A glutamate partway along a helix, with several antibody side chains gathered around it, is the landmark of this site on the bacterial large ribosomal subunit protein uL29. Around it, charged residues mingle with leucines, a valine and the N-terminal methionine. The binder is an antibody Fv, and every structure and binding effect described here comes from computation, not experiment.

The target sequence: MKFKELKSKPEAELNKVLNELRDKLRELRFKVTSKQLKNLRDVRETKKTIARILTLLKQKTQELKIRNNSANDQK

The starting design: VH: QVQLQESGPGLVAPSQSLSITCTVSGFSFDFYQFNWVRQPPGKGLEWLGMIKISGRTNYNSALKSRLSISKDNSKSQVFLKMNSLHTDDTARYYCARSFGSPMDYWGQGTTVTVSS VL: DIVLTQSPASLSASVGETVTITCRASGNIRNSLAWYQQKQGKSPQLLVYYASRLADGVPSRFSGSGSGTQYSLKINSLQPDDFGSYYCQHSDDISTFGGGTKLEIK

Co-folded model of the target and the binder:
Amino acid sequence: MKFKELKSKPEAELNKVLNELRDKLRELRFKVTSKQLKNLRDVRETKKTIARILTLLKQKTQELKIRNNSANDQK
Amino acid sequence: QVQLQESGPGLVAPSQSLSITCTVSGFSFDFYQFNWVRQPPGKGLEWLGMIKISGRTNYNSALKSRLSISKDNSKSQVFLKMNSLHTDDTARYYCARSFGSPMDYWGQGTTVTVSS
Amino acid sequence: DIVLTQSPASLSASVGETVTITCRASGNIRNSLAWYQQKQGKSPQLLVYYASRLADGVPSRFSGSGSGTQYSLKINSLQPDDFGSYYCQHSDDISTFGGGTKLEIK
């Protein structure tokens, strides 16, 4: 999954996909316990994509925090 | 390039089953959801169901009892099966990928005619 | 299940005019709404998602707006290539389409 493609997505869509990837990861971890080696690569790829989405969500939250602080008038 | 292509039987008799295959290329199959949508002649779009990244499925509530969606990640294929066909099931059938909600790429569709 | 009521069902307009198509949801869909264009004999193409974001390659004369239960697609300065059918769509666990709007250009 290209980072540029993920970066353009709104937070709501990123959260939907994040939930699905977490579900996938739970299922893959169960399969790894049953010793299917191809699932190890799938676990790594799924974790990598989850990490990219979490990084993007943190960036979007930080941007909102910076914008709100800049717009905030002191009383 | 992103490509989705539906392949189906064309003509099917009533009460029989419909099977359509969507074959995709040009993107990472494992990280997208896939949707099935149909369009009767001269009518609007009707969502049939989806298969999620995890492999779990959601279906149109009115059609759920007749539908089955599955996929084979190793072949980059998505499958639609519909049982107990009626003439009202005559339509063009599309597969479409999504990331989150929007369906950004669609196949060309395949026409299925249900007739005696 | 969310029901989308799209209006008008059909619309005639001249090249250069501005038109607006509306989509009303039976409940709050929190901007989870997309718009598609379908030209005669072709597959649908994504125009707008998340209520107001343009898909890649879509001309800026298309714009989406709305919130809650009321959403609109606006097409400024109609071109001959804009005729066809337009559909709104909401997705959650279940996805639904509006009934469509046929846009005819004179």
């Amino acid at each position: 999954m290209k980072f540029k493609e993920l970066k353009s997505k709104p937070e709501a869509e990123l959260n939907k996909v994040l939930n699905e990837l977490r579900d996938k990861l739970r299922e893959l971890r169960f399969k790894v316990t049953s010793k299917q080696l191809k699932n190890l690569r799938d676990v790594r790829e799924t974790k990598k994509t989850i990490a990219r989405i979490l990084t993007l969500l943190k960036q979007k939250t930080q941007e909102l925090k910076i914008r709100n602080n800049s717009a905030n008038d002191q009383k | 390039q992103v490509q989705l292509q539906e392949s189906g039987p064309g003509l099917v008799a009533p009460s029989q089953s419909l099977s359509i295959t969507c074959t995709v290329s040009g993107f990472s199959f494992d990280f997208y959801q896939f949707n099935w949508v149909r369009q009767p002649p001269g009518k609007g779009l009707e969502w049939l169901g989806m298969i999620k990244i995890s492999g779990r499925t959601n279906y149109n509530s009115a059609l759920k009892s007749r539908l089955s969606i599955s996929k084979d990640n190793s072949k980059s294929q998505v499958f639609l099966k519909m049982n107990s066909l009626h003439t009202d099931d005559t339509a063009r059938y599309y597969c479409a990928r999504s990331f989150g909600s929007p369906m950004d790429y669609w196949g060309q569709g395949t026409t299925v005619t249900v007739s005696s | 299940d969310i029901v989308l009521t799209q209006s008008p069902a059909s619309l005639s307009a001249s090249v250069g005019e501005t038109v607006t198509i509306t989509c009303r949801a039976s409940g709050n869909i929190r901007n989870s709404l997309a718009w598609y264009q379908q030209k005669q004999g072709k597959s649908p193409q994504l125009l707008v998602y998340y209520a107001s974001r343009l898909a890649d390659g879509v001309p800026s004369r298309f714009s989406g707006s709305g919130s809650g239960t009321q959403y609109s697609l606006k097409i400024n300065s109609l071109q001959p290539d804009d005729f066809g059918s337009y559909y709104c769509q909401h997705s959650d666990d279940i996805s639904t389409f509006g009934g469509g709007t046929k846009l005819e250009i004179k």

Binder residues carry a VH or VL label, and all others belong to the target. Numbering runs sequentially along each chain, not by an antibody scheme. Each round mutates the working design, meaning the best one so far.

Round 1 tries VH G100E in CDR-H3, where the glycine only grazes target E13, K16 and V17. The result is a predicted loss. The variant has no reliable pose, so contacts cannot explain it, though a glutamate may be hard to fit so close to the helix.

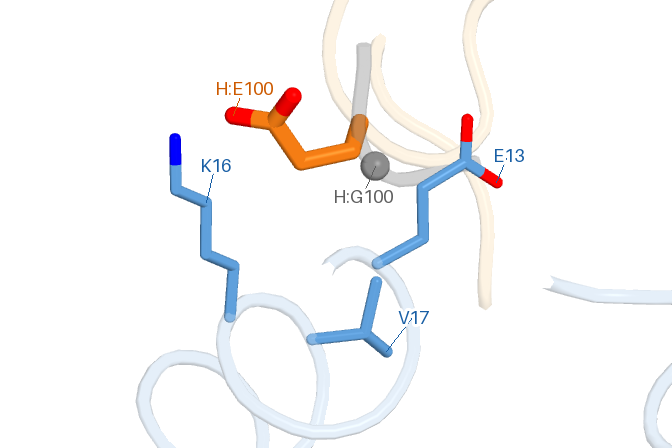
VH G100E beside target E13, K16 and V17, with the old residue in gray, the new one in orange and the target's residues in blue. Each close-up shows one of several predicted models, with close polar atoms joined by dashes; only those that persist from model to model count as bonds in the text.

Round 2 pairs VH F99Y with VL D92S. The CDR-H3 phenylalanine rests against target M1, L6, K9 and V17, while the CDR-L3 aspartate has no lasting contact. Computed binding goes down. Again the complex cannot be placed with confidence, and neither mutation can be singled out.

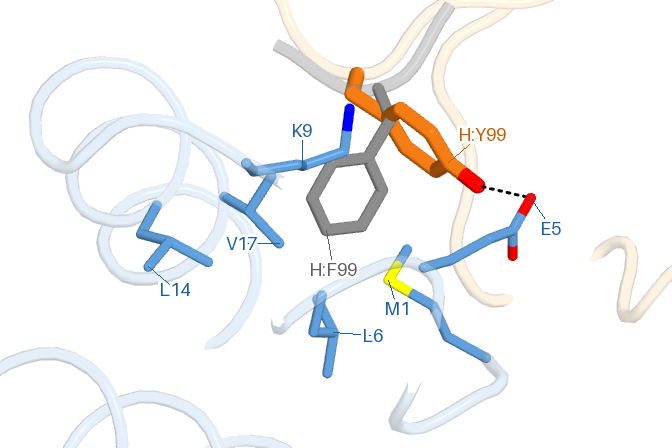
VH F99Y among target M1, E5, L6, K9, L14 and V17.

Two phenylalanines arrive in round 3, VH I53F and VL Y50F. The CDR-H2 isoleucine lies against target E20, the landmark glutamate, and L21, with a backbone hydrogen bond to E20. The CDR-L2 tyrosine covers P10 and A12. The predicted effect is negative, and the pose is too uncertain to say why.

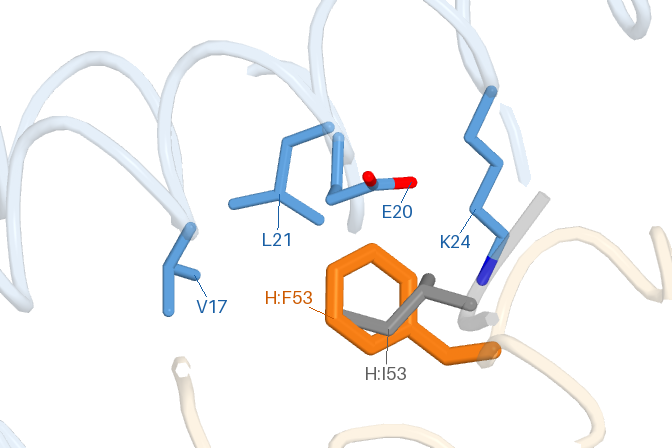
VH I53F near target V17, E20, L21 and K24.

Round 4, still built on the starting sequence, combines VH K52R and VH F99Q. The CDR-H2 lysine leans on target E20, and the phenylalanine occupies the patch around M1, L6 and V17. This pair is predicted to bind more tightly and becomes the working design.

The arginine adds a salt bridge to E20. The glutamine gives up L6 but still touches M1, K9 and V17, and hydrogen-bonds to K9. Nearby, VH D30 and VH I53 pick up target K24. The new polar bonds plausibly outweigh the lost ring, although either mutation could be responsible.

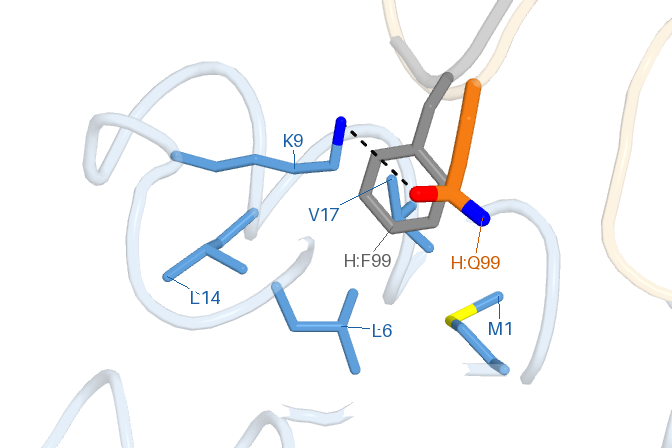
VH F99Q with target M1, L6, K9, L14 and V17.

Round 5 replaces two CDR-H2 arginines through VH R52A and VH R56P. The first holds the salt bridge to target E20, and the second only brushes D23 and E27. The change is predicted to be damaging. Alanine hardly reaches E20 and proline makes no stable contact. Losing the bridge is a likely cause, despite a new one between VH R97 and target E5, but proline may also strain the loop.

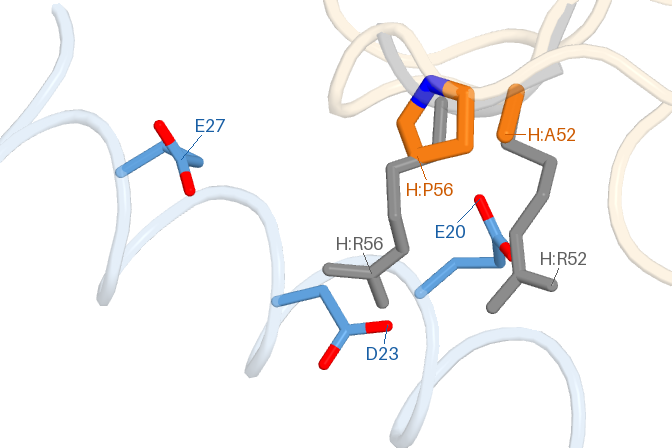
VH R52A and VH R56P opposite target E20, D23 and E27.

In round 6 the mutations are VH D30T and VH Q99W. The CDR-H1 aspartate has a backbone hydrogen bond to target K24 but sits near the like-charged D42, while the glutamine touches M1, K9 and V17. Computed binding goes up, and both mutations are carried forward.

Threonine keeps the bond to K24 without the charge. Tryptophan trades the hydrogen bonds to K9 for broad contact with target M1, L6, K9, E13, L14, V17 and I53. Easing repulsion and filling a largely hydrophobic pocket could both help, and this round cannot separate them.

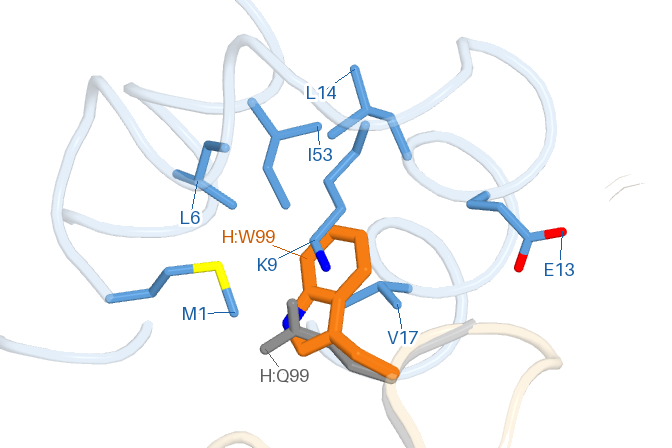
VH Q99W amid target M1, L6, K9, E13, L14, V17 and I53.

Round 7 makes VH F31G and VH G100A. The CDR-H1 phenylalanine lies across target L21, E45 and T49, and the glycine skims E13, K16 and V17. A large predicted loss follows. VH G31 has no persistent contact, and VH I53 stops packing against E20. The alanine does meet E13 and gains a backbone hydrogen bond to K16. Removing the ring probably costs valuable packing, though crowding by the new methyl group may contribute.

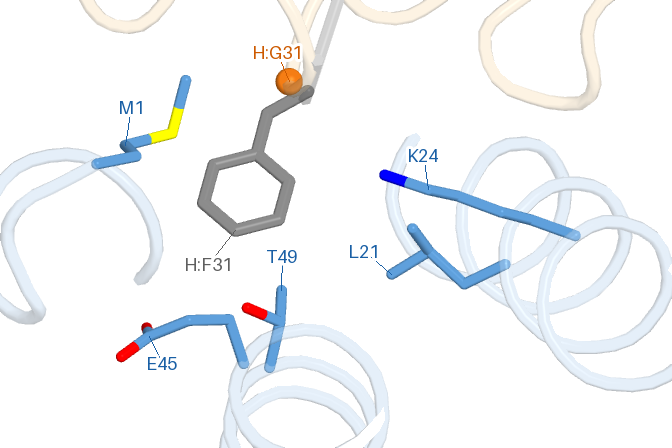
VH F31G with target M1, L21, K24, E45 and T49.

Round 8 brings VH G100Q together with VL S32D in CDR-L1. The glycine is in faint contact with target E13, K16 and V17, and the serine with K16. The variant is predicted to bind much more weakly. Glutamine presses against the residues that glycine skimmed, while the aspartate finds no partner. Meanwhile VH Q33 and VH I53 lose their hydrogen bonds to E20, and VH S54 bonds to it instead. The added bulk may push the helix out of its seat.

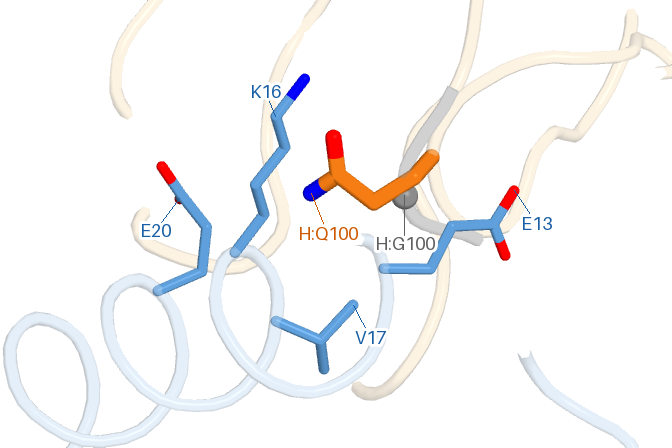
VH G100Q against target E13, K16, V17 and E20.

Round 9 tests VH S98E alone, at a CDR-H3 serine with no regular target contact. The predicted effect is strongly negative. The glutamate does not engage the target either, yet VH Q33 again loses its hold on E20 as VH S54 gains one. The harm looks indirect, perhaps because a longer, charged side chain disturbs the loop's base.

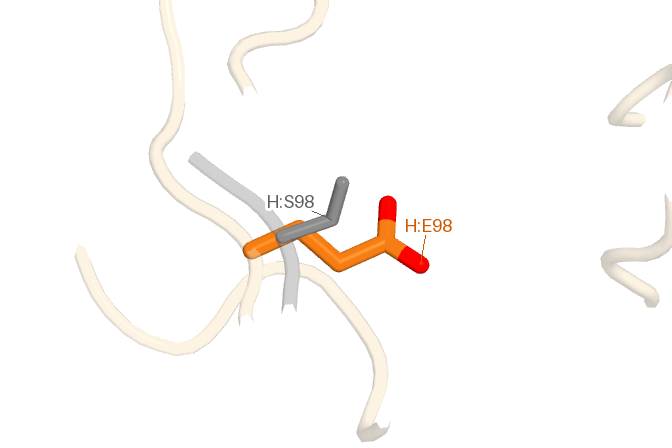
VH S98E, with no target residue close enough to be drawn.

Round 10 makes VH I53V, where the isoleucine now touches target E20, L21 and K24. Computed binding goes down. Valine retains E20, K24 and the backbone hydrogen bond but falls short of L21, and VH Q33 loses its packing against E20. Isoleucine's extra carbon appears to supply useful hydrophobic reach.

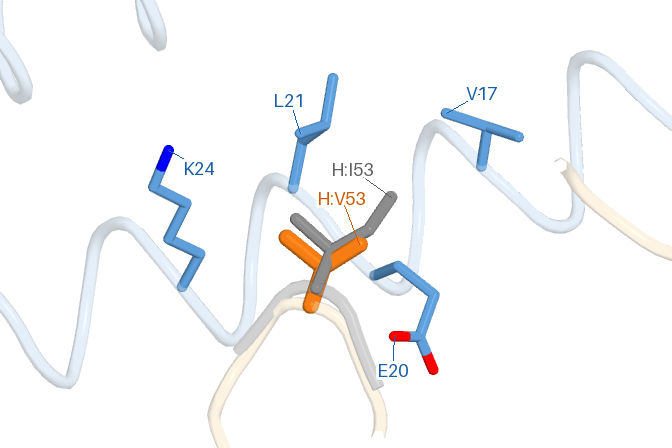
VH I53V beside target V17, E20, L21 and K24.

Next door, round 11 tries VH S54G on a serine that rests against target D23. This is predicted to be advantageous, and the glycine joins the working design. It only grazes E20, K24 and E27, while across the interface VL D92 gains a backbone hydrogen bond to K16. The local contacts do not explain the gain, though a smaller, more flexible residue might let the helix settle better.

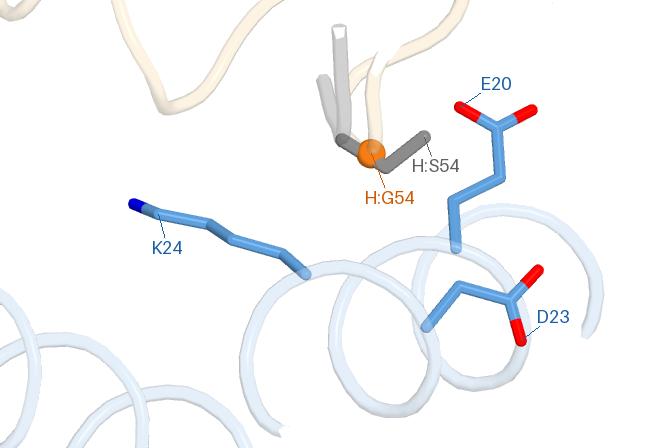
VH S54G near target E20, D23 and K24.

Round 12 combines VH F31Y with VH G54Q. The phenylalanine contacts target L21, E45, T46 and T49, and the glycine makes only glancing contact. The outcome is a predicted loss. Tyrosine hydrogen-bonds to the T46 backbone but leaves T49, and glutamine lies along E20, D23 and K24, bonding to D23. However, VH T30 loses a hydrogen bond to D42 and VH I53 lets go of K24. The new polar contacts seem not to repay what they displace.

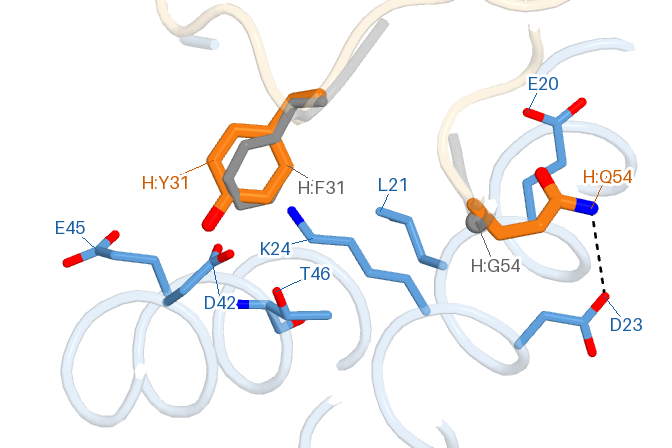
VH F31Y and VH G54Q with target E20, L21, D23, K24, D42, E45 and T46.

Round 13 makes the single mutation VH W99F. In the working design, the tryptophan touches target M1, L6, K9, L14, V17 and I53. Computed binding goes down sharply. Phenylalanine holds on to M1, L6, K9 and V17 and adds a backbone hydrogen bond to K9, but misses target L14 and I53. This isolates the value of tryptophan over phenylalanine, most likely because its larger ring system reaches further into the pocket.

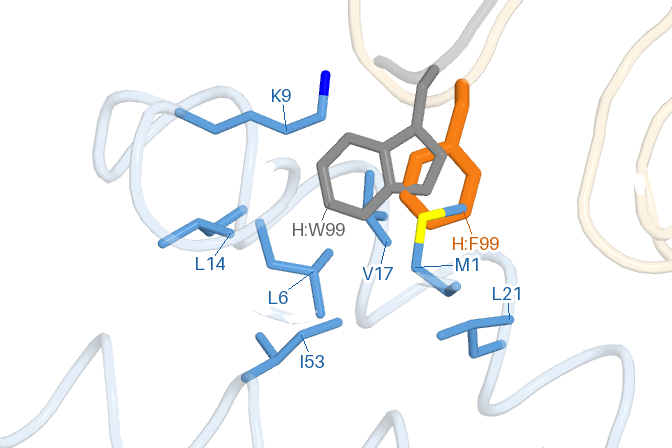
VH W99F among target M1, L6, K9, L14, V17, L21 and I53.

Round 14 introduces VH F31W and VL Y49W. The phenylalanine sits on target L21, E45, T46 and T49, and the framework tyrosine on P10. The pair is predicted to bind more weakly. Both tryptophans keep those contacts, with VH W31 adding a hydrogen bond to D42 and VL W49 reaching K9. Other polar bonds form too, but VH T30 and VH Q33 lose hydrogen bonds to K24 and E20 respectively, and VH I53 leaves L21. One or both larger rings may shift the overall fit.

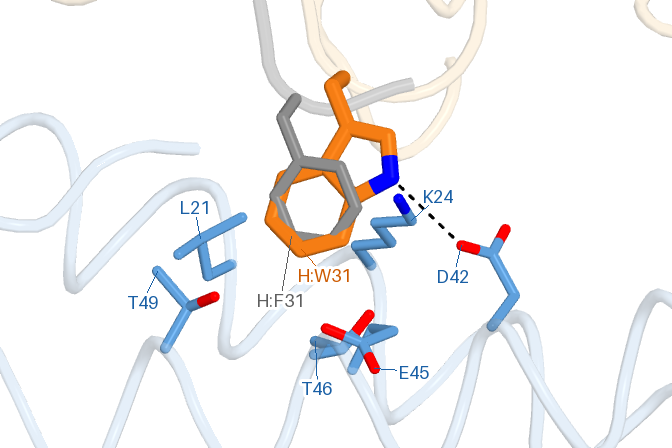
VH F31W beside target L21, K24, D42, E45, T46 and T49.

Round 15 changes CDR-H3 with VH G100E and VH P102H. The glycine now makes a backbone hydrogen bond to target K16, and the proline rests on E13. The combination is predicted to be highly damaging. Glutamate forms a salt bridge with K16 but lies near the negative E13, and histidine makes no lasting contact. VH Q33 and VH I53 lose their hydrogen bonds to E20, as in round 8. That repetition points to crowding at VH position 100, though losing the proline may matter too.

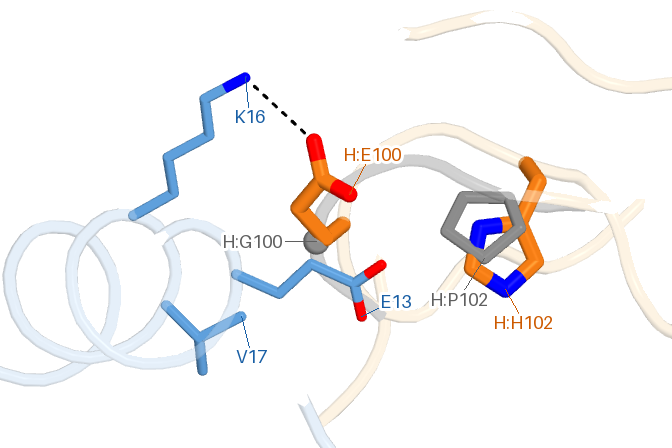
VH G100E and VH P102H facing target E13, K16 and V17.

Round 16 tries VH Y32W and VH S101R. The CDR-H1 tyrosine touches target M1, and the CDR-H3 serine brushes E13 and K16. The predicted loss is large, and no dependable pose emerges to explain it. Extra bulk, or a positive charge near the target's lysines, is only a guess.

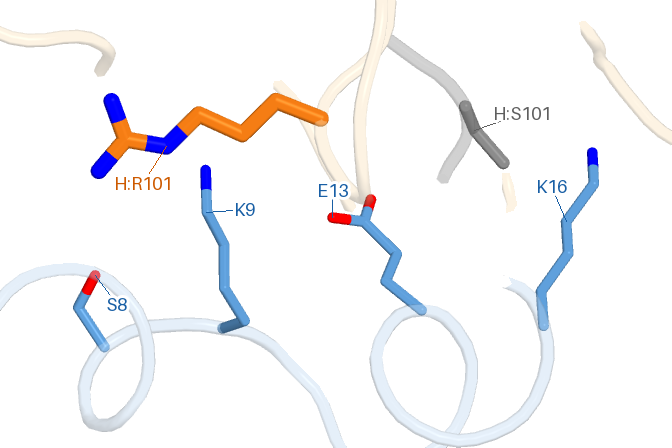
VH S101R, laid onto the earlier design's pose, near target S8, K9, E13 and K16.

The best design overall is the one from round 11. It carries VH D30T, K52R, S54G and F99W, leaves VL unchanged, and is predicted to bind much more tightly than the start, with a confidently modelled interface.

Its sequence: VH: QVQLQESGPGLVAPSQSLSITCTVSGFSFTFYQFNWVRQPPGKGLEWLGMIRIGGRTNYNSALKSRLSISKDNSKSQVFLKMNSLHTDDTARYYCARSWGSPMDYWGQGTTVTVSS VL: DIVLTQSPASLSASVGETVTITCRASGNIRNSLAWYQQKQGKSPQLLVYYASRLADGVPSRFSGSGSGTQYSLKINSLQPDDFGSYYCQHSDDISTFGGGTKLEIK

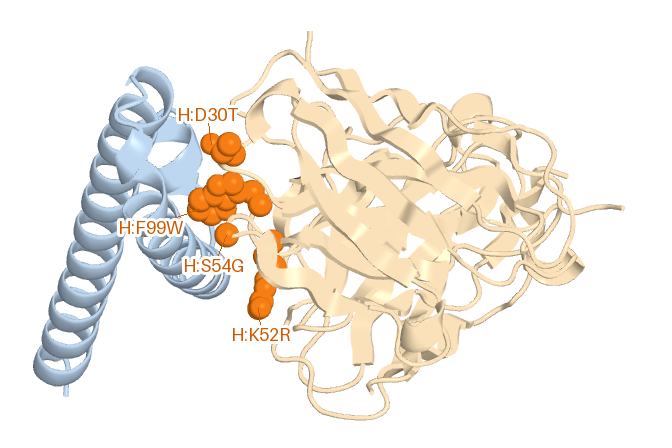
The whole final complex, with the target in pale blue, the binder in pale orange and the side chains that differ from the start as orange spheres.

Against this target, the predictions favor a tryptophan at VH 99, filling the pocket lined by target M1, L6, K9, L14, V17 and I53. They favor closely fitted hydrophobic side chains around target L21, namely phenylalanine at VH 31 and isoleucine at VH 53. Target E20 is best held by hydrogen bonds from VH Q33 and the VH I53 backbone, with VH R52 alongside, although its salt bridge comes and goes between models. A neutral threonine at VH 30 suits K24 and D42, but like that arginine it arrives as part of a pair. VL Y49, VL Y50 and VL R53 cover the region around target P10.

The predictions also favor leaving room, with glycines at VH 54 and VH 100 and serine over glutamate at VH 98. They argue against removing or enlarging the ring at VH 31, and against adding contacts at the expense of the hydrogen bond between VH Q33 and target E20.